User: What surface of the target does this minibinder cover?

The target is a YhcH/YjgK/YiaL family protein from Bacteroidota: MIYDSIQNIQRYKGLSAFMDVAIDFIRSKGLDGLSEGKQNIQGEDVFVLMNAYETKELKNCPSETHKKYIDIQVMLEGSERFGHAFLAQQTVIDGYHSDKDYAFYEGSMDYLLLTKGQFAVFYPSDIHQPGIMVAEHPEKVRKAVFKIRVV

The starting binder is: RRYVDLTPAQRERLRRVAIAAARRDPRYDLANEPLGDSVMIRRIPSDSGIAYLVWLFRADSDTADYAARVVVDADGRAERVLR

Here is the predicted structure of the unmutated complex.
């Protein structure tokens, strides 16, 4: 897992060619003009999902992994908590579904804040539980989720 | 038991029931929403023994922006639609 300010994202260049494509896009194009939904950056190797939703109670937030893609999650508006755990520490509750590239888990997690101008990177070994309310009420968020193909 | 050990046919039946119920519910405006082919299913306790909580995901969004959750009873009837 990587967790940092978006101002520092250039530190993570050189990890893979597809990661560099995503980082260069974030730095040169910005994210403010992206419409909701899926937009391809480099075919199916690098794309972005632009999401707008309300945060939810922890118990109603799925915990997941991906096999084909690495996530870069960038908070654009609002704040959420996310959970993190290592793959060996969780119970599988619904196995891998290749059509959407996810599997689902249950168990204890460590929680962090993702607020405007921050990002997190989740690799296939990183179980993550996004979308959790910060306070005791839902908040609207706008979040970019970059999908970077694992090579 | 919480873990789903359902056949592909059983999973598809639960998915179809959940989608139909979610699309009929006017509170969430899902009548024409593009939904993903995959669902998350949890077994939950109910008064009649076992029910299923079926999570419906949007086709082109992160799972944090899921469409609905639907409780389906042991007889295959949708009991509740939740967000």
């Amino acid at each position: 897992m990587i967790y940092d300010s978006i101002q520092n994202i250039q530190r993570y260049k050189g990890l893979s060619a597809f990661m560099d494509v995503a980082i260069d896009f974030i730095r040169s194009k910005g994210l403010d003009g992206l419409s909701e939904g899926k937009q391809n950056i480099q075919g199916e190797d690098v794309f972005v999902l632009m999401n707008a939703y309300e945060t939810k109670e922890l118990k109603n937030c799925p915990s997941e992994t991906h096999k084909k893609y690495i996530d870069i999650q960038v908070m654009l508006e609002g704040s959420e908590r996310f959970g993190h755990a290592f793959l060996a520490q969780q119970t599988v509750i619904d196995g891998y579904h290749s059509d959407k590239d996810y599997a689902f888990y249950e168990g204890s997690m460590d929680y962090l804040l993702l607020t405007k101008g921050q990002f997190a990177v989740f690799y296939p070994s990183d179980i993550h539980q996004p979308g959790i309310m910060v306070a005791e009420h839902p908040e609207k968020v706008r979040k970019a989720v970059f999908k970077i193909r694992v090579v | 038991r919480r873990y789903v050990d359902l056949t592909p046919a059983q999973r598809e039946r639960l998915r179809r029931v959940a989608i139909a119920a979610a699309r009929r519910d006017p509170r969430y405006d899902l009548a024409n929403e593009p939904l993903g082919d995959s669902v998350m299913i949890r077994r939950i306790p109910s008064d009649s023994g076992i029910a299923y909580l079926v999570w419906l995901f949007r086709a082109d969004s992160d799972t944090a922006d899921y469409a609905a959750r639907v409780v389906v009873d042991a007889d295959g009837r949708a009991e509740r639609v939740l967000r």

Reply: It covers a sheet surface including target N51, Y53 and F104, the neighboring stretch from K56 to E64, and a strand and loop running from T91 to Y102. All structures and outcomes here are computed predictions, untested by experiment.

User: The first step combines I41R and W55V, both on binder strands. The backbone of I41 hydrogen-bonds to target D94, and W55 grazes target N60 and P62. Is this variant predicted to bind worse than the starting design?

Reply: Yes, worse, and it sits in a different pose. R41 lies against target P62 and I93 without the D94 bond, while V55 only brushes P62. Either substitution could be responsible.

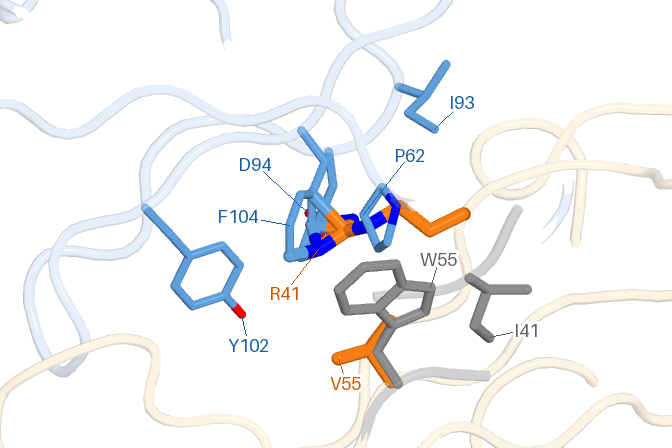
I41R and W55V near target P62, I93 and D94, with the old binder overlaid on the new pose, old side chains gray, new ones orange and target residues blue. These views use one predicted model apiece and draw its polar contacts as dashes; the description keeps to bonds found in a majority of the models.

User: Next come R2F and Y66K, in binder loops. R2 forms a salt bridge with target E106. Y66 rests on target K56, N60 and P62 and hydrogen-bonds to the N60 backbone. Does the modelled variant hold on as well as before?

Reply: No, far less well, and no reliable pose emerges. A salt bridge and an aromatic ring are removed together, so this step cannot separate their effects.

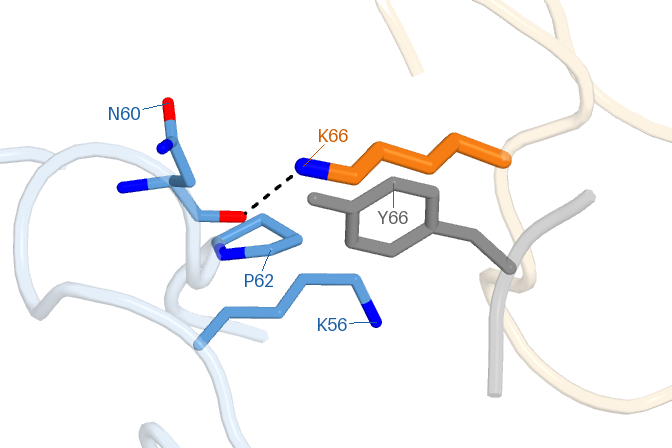
Y66K with target K56, N60 and P62.

User: Binder loop residue Y3 lies against target T91 and V92, and F57, in another loop, against target Y102 and F104. Good or bad for predicted binding: Y3D with F57Y?

Reply: Very bad, with no dependable placement of the binder. Aspartate may suit the valine surface poorly, or the added hydroxyl may disturb the aromatic cluster. Neither is isolated.

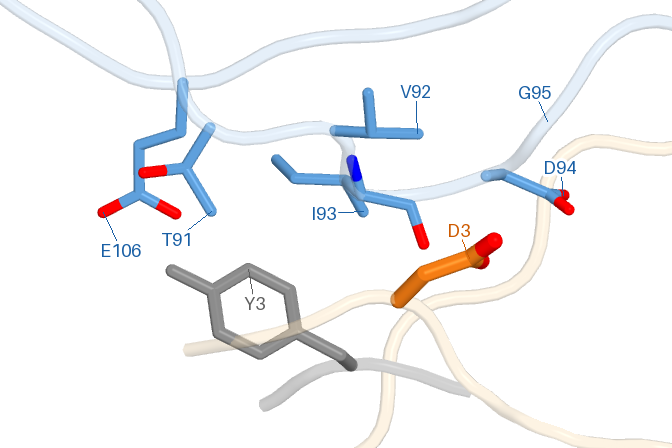
Y3D with target T91, V92 and I93.

User: L35, in a binder loop, has no consistent target contact. Label L35T as a predicted gain, loss or neutral change.

Reply: Loss. T35 makes no lasting contact either, but binder Y66 leaves target P62 and binder T63 meets target F104. The effect seems indirect, perhaps because leucine supports the loop's shape.

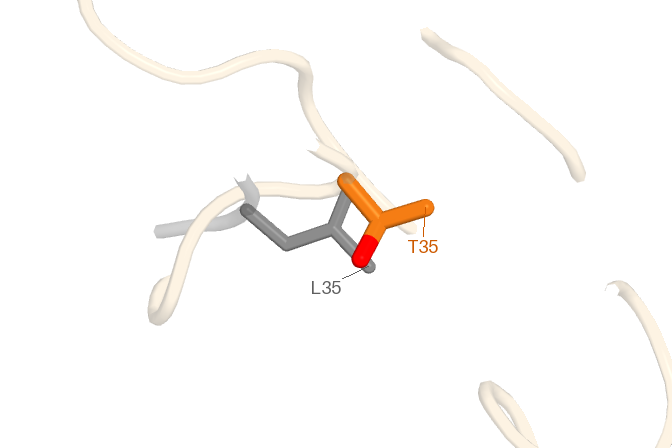
L35T, with no target residue close enough to draw.

User: Binder D37 sits near the like-charged target D99, while R58 has no regular partner on the target. Both are in loops. Should I expect D37N with R58N to leave binding intact, or change it?

Reply: Expect a change for the worse. Neither asparagine makes a stable target contact, and binder T63 again meets target F104. Removing a repulsion would normally help, so the contacts don't explain this result.

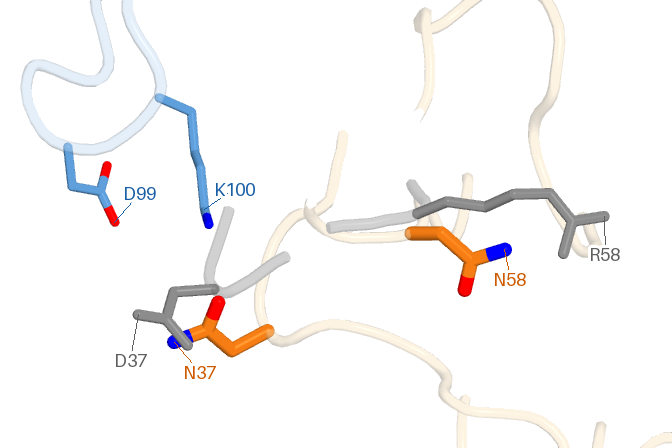
D37N and R58N with target D99 and K100.

User: Binder loop residue D65 rests on target Y53. Is D65N predicted to bind worse than the working design, still the original?

Reply: No, better, and D65N joins the working design. N65 still rests on Y53, so no new contact accounts for it. Possibly a neutral amide is easier to place against the ring, in a binder loop already carrying the negative D60 and D62.

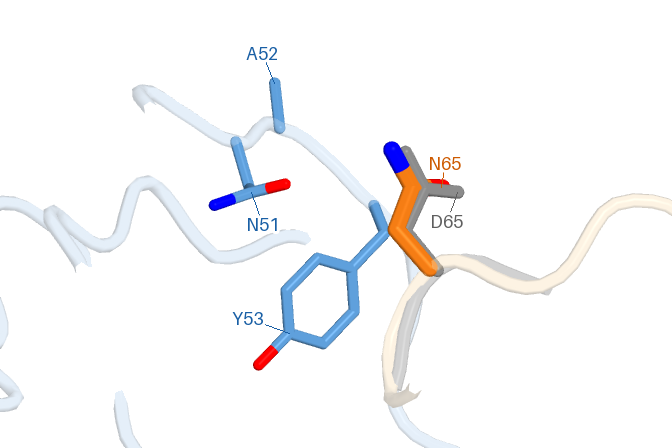
D65N with target N51, A52 and Y53.

User: Back at binder I41, whose backbone bonds to target D94, does I41V hold on as well in the prediction?

Reply: Yes, about as well, so I41 stays. Valine keeps the backbone bond, and probably fits because it is another branched, strand-favoring residue.

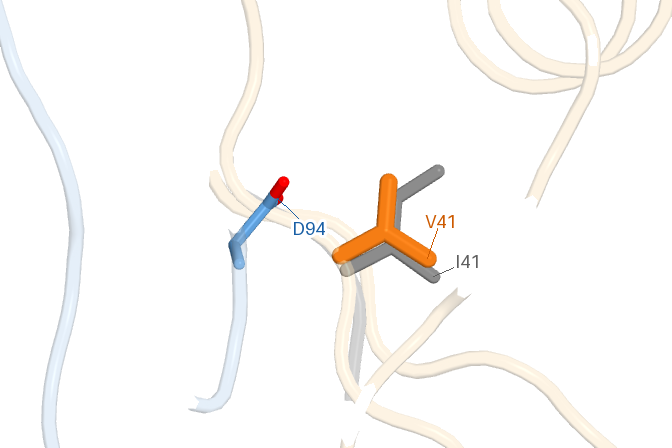
I41V with target D94.

User: Now I41V is paired with D62Y. Binder loop residue D62 forms a salt bridge with target K143, touches V145, bonds through backbone to N51, and lies near the acidic E64 and D71. Good or bad for modelled binding?

Reply: Bad. Y62 keeps the N51 bond and adds hydrogen bonds to target E64, D71, Q73 and H128, but the salt bridge is gone. Binder A64 also leaves target P130, and binder Y66 leaves target P62. Since I41V alone is neutral, tyrosine is the likely cause: its extra contacts apparently don't repay the lost charge pair and displaced neighbors.

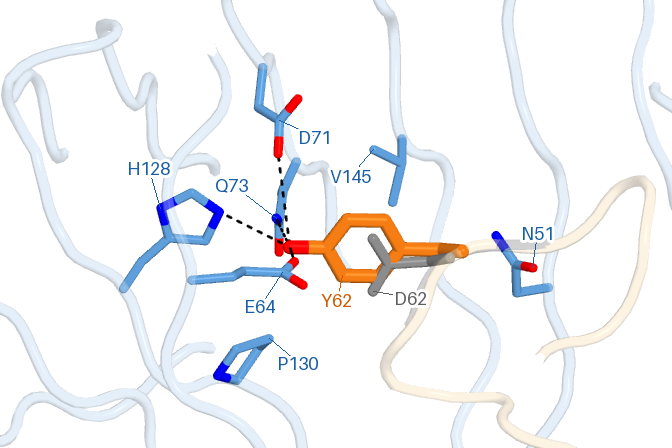
D62Y with target E64, D71, Q73 and H128.

User: In the working design, binder Y3 lies on target V92. Is Y3W a predicted gain, loss or neutral change?

Reply: Neutral, so it is not kept. W3 covers the same valine, suggesting that either ring serves.

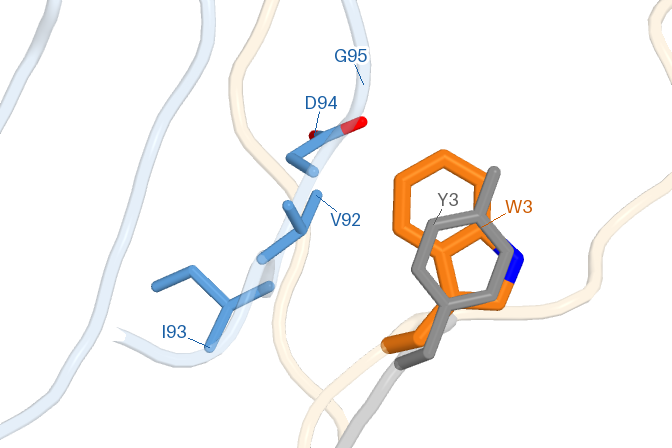
Y3W with target V92 and I93.

User: Binder loop residue S38 touches target H97 and Y102, hydrogen-bonds to D99, and makes a backbone bond to Y102. Binder R58 has no persistent contact. Should I expect S38G with R58D to leave binding intact?

Reply: No, expect it to be far worse. G38 only skims target K100 and Y102, and D58 finds no steady partner. New links appear, including binder D37 to target K100 and binder V39 to target Y102, without compensating. Glycine's flexibility or the charge reversal could be to blame.

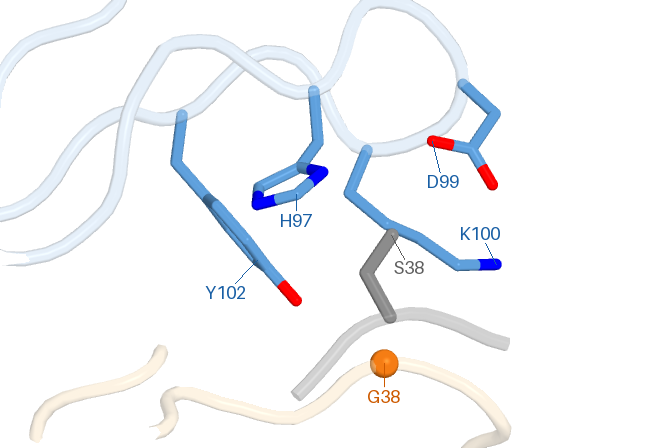
S38G with target H97, D99, K100 and Y102.

User: Another step at S38 combines S38T with A64T. Binder loop residue A64 nestles against target Y53 and P130, with a backbone bond to K56. Is the variant predicted to bind worse?

Reply: Yes, much worse. T38 trades serine's contacts for target K100. T64 keeps Y53 and P130 but not the K56 bond, and binder D62 loses its bridge to target K143. Branched side chains may crowd either site.

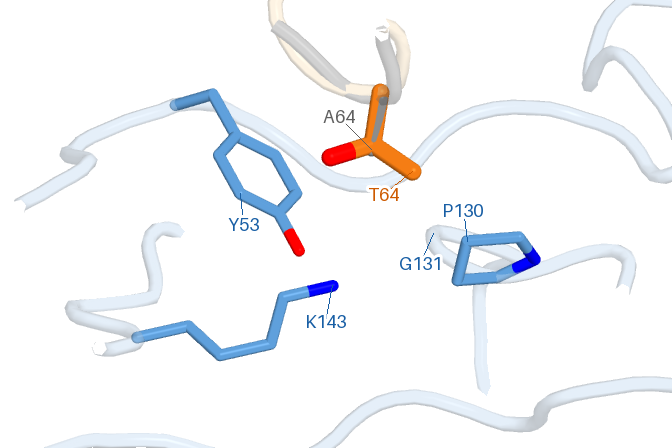
A64T with target Y53, P130 and K143.

User: R11, on the binder's first helix, forms a salt bridge with target D94 and a hydrogen bond with H97. Does R11Q hold on as well in the model?

Reply: Yes, about as well, and it is not adopted. Q11 loses both links, while binder W55 gains a bond to the target N60 backbone. The arginine's contacts may be worth little, or that gain may offset them.

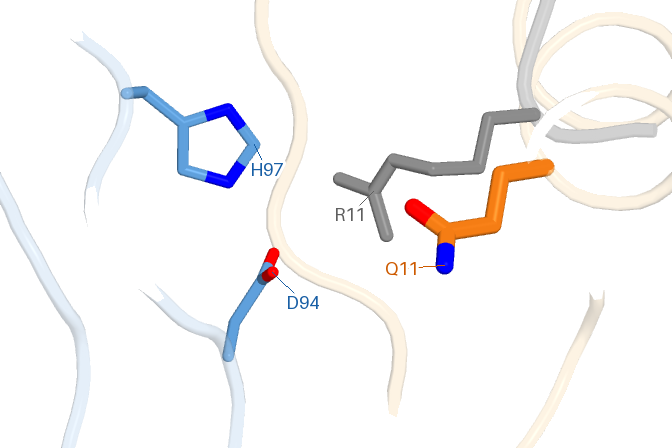
R11Q with target D94 and H97.

User: Binder Y66 currently lies on target K56 and P62 and bonds to the N60 backbone. Good or bad for predicted binding: Y66K alone?

Reply: Very bad, with no trustworthy pose. This substitution could by itself explain the earlier result with R2F. Lysine lacks a flat face to lay against proline and probably brings positive charge near target K56.

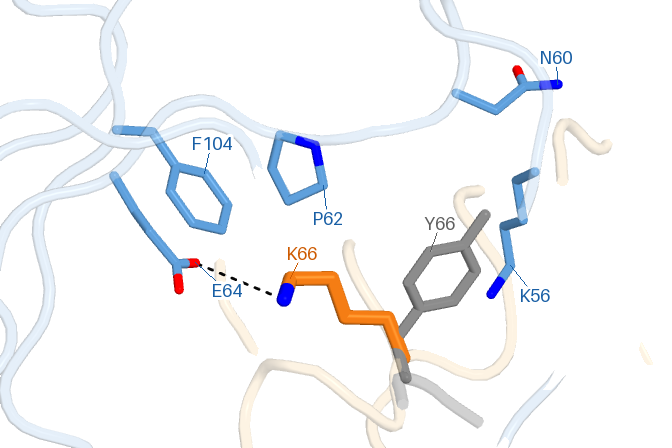
Y66K with target K56, N60 and P62.

User: Binder R2 still pairs with target E106. How would you label R2E for predicted binding: gain, loss or neutral?

Reply: Neutral, and R2 stays. E2 loses the salt bridge and just grazes target I93. Tolerance of a charge reversal suggests that this pair near the chain's end contributes little.

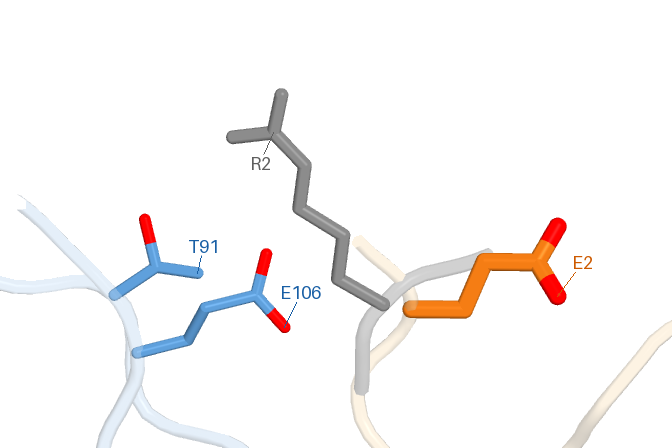
R2E with target T91 and E106.

User: Should I expect A64T alone, at the binder alanine touching target Y53, P130 and K56, to change binding?

Reply: Yes, the prediction is worse. T64 retains those contacts, but the bridge from binder D62 to target K143 disappears again. The extra bulk plausibly nudges the loop. The drop is smaller than with S38T included, suggesting that S38T also costs something.

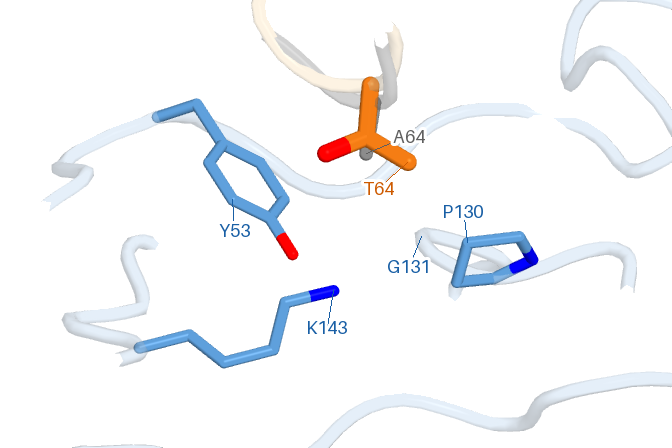
A64T with target Y53, P130 and K143.

User: Binder loop residue S61 lightly touches target L49 and N51. Is S61G predicted to bind worse than the working design?

Reply: No, it is about equivalent and is not kept. G61 brushes the same residues, and binder N65 gains a hydrogen bond to target N51. The serine hydroxyl appears dispensable.

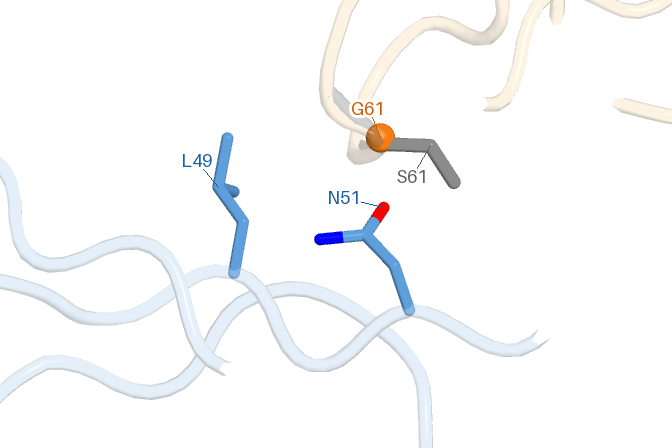
S61G with target L49 and N51.

User: Next are V4S and S38Y. Binder loop residue V4 grazes target I93, and S38 engages target H97, D99 and Y102. Does the modelled variant hold on as well?

Reply: Yes, about as well, so the working design stands. S4 skims target D94, Y38 lies against target K100 and Y102, and binder D37 pairs with K100. Serine's hydrogen bonds thus seem replaceable, perhaps by ring packing that glycine and threonine cannot supply.

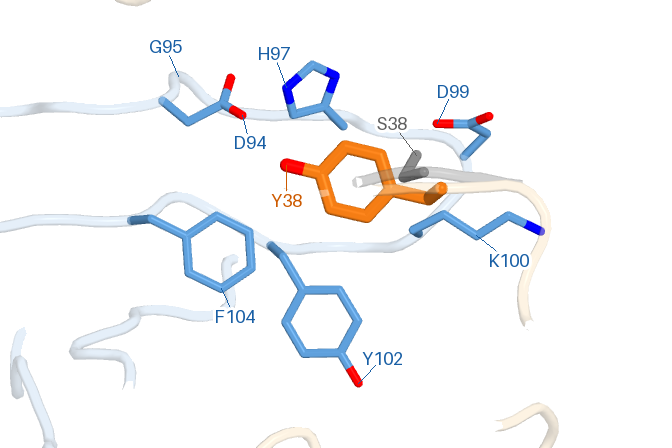
S38Y with target H97, D99, K100 and Y102.

User: Good or bad for predicted binding: R11M with S61H? Binder R11 links to target D94 and H97, and S61 brushes target L49 and N51.

Reply: Neither, and they are not carried forward. M11 only grazes D94, while H61 hydrogen-bonds to target E36 and touches G37 and N51. Binder W55 and N65 gain bonds to target N60 and N51 respectively, and binder I41 loses its D94 bond. These changes may cancel, or both positions may simply be tolerant.

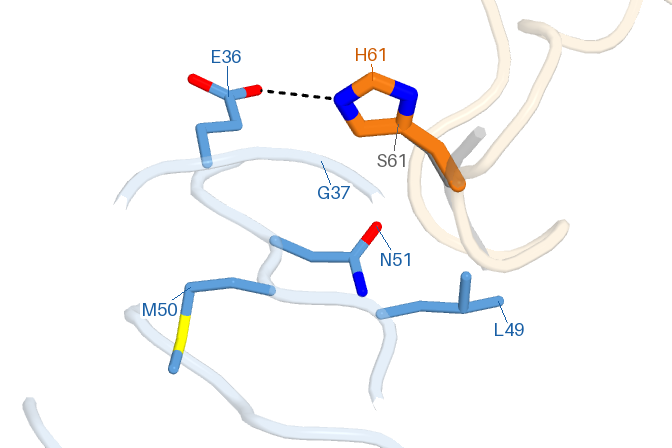
S61H with target E36, G37 and N51.

User: Binder D37 lies near target D99, and strand residue W55 rests on target P62. Label D37N with W55Y as a predicted gain, loss or neutral change.

Reply: Gain, and both enter the working design. N37 lightly touches target D99 and K100 without the repulsion. Y55 lies against target N60 and P62 and bonds to the N60 backbone, while binder Y66 gives up its bond there. Charge relief and a better-fitting ring are both plausible, but neither is isolated, and D37N fares worse when paired with R58N.

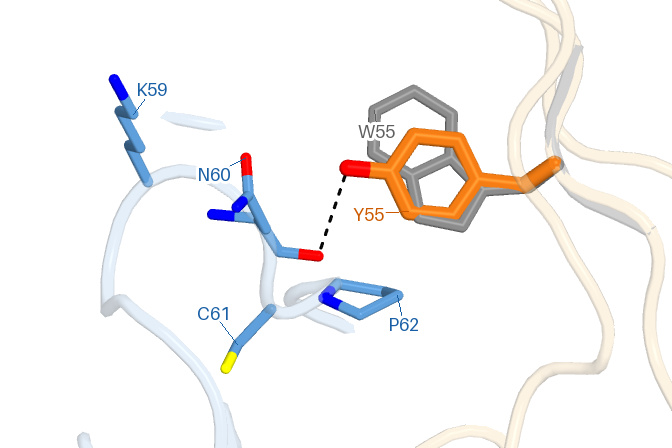
W55Y with target K59, N60 and P62.

User: Which design is best overall?

Reply: The one carrying D37N, W55Y and D65N. It is predicted to bind far better than the start, with a confidently modelled interface.

Its sequence is: RRYVDLTPAQRERLRRVAIAAARRDPRYDLANEPLGNSVMIRRIPSDSGIAYLVYLFRADSDTANYAARVVVDADGRAERVLR

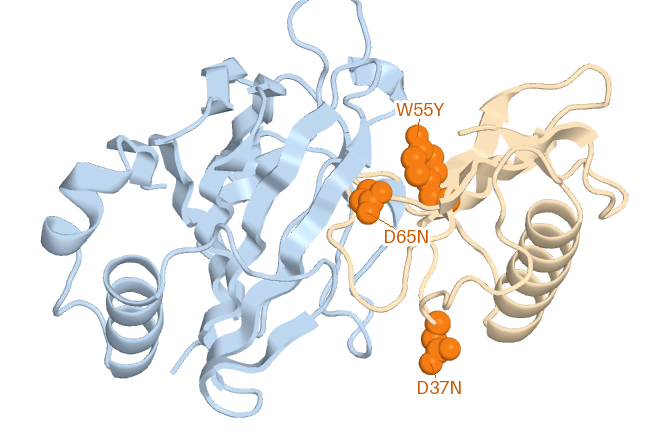
The final complex, with the target pale blue, the binder pale orange and side chains that differ from the start as orange spheres.

User: What does this target want from a binder?

Reply: The predictions favor aromatic rings around target P62. Binder Y66 has the clearest support, with Y55 alongside and F57 reaching target Y102 and F104. In the binder loop between them, they favor aspartate at 62 for target K143, a small alanine at 64 against target Y53 and P130, and neutral asparagine over aspartate at 65.

Along the target's other edge, binder M40 and R42 supply packing, and isoleucine or valine at 41 preserves the backbone bond to target D94. Either tyrosine or tryptophan suits binder position 3, and serine or possibly tyrosine suits 38. Binder positions 2, 11 and 61 look tolerant.

The predictions argue against lysine at binder position 66, tyrosine at 62, and threonine at 64 or 35. Substitutions that fare poorly only in pairs, including Y3D, F57Y, I41R, W55V, S38G, S38T and those replacing R58, warrant caution, though their individual effects remain uncertain.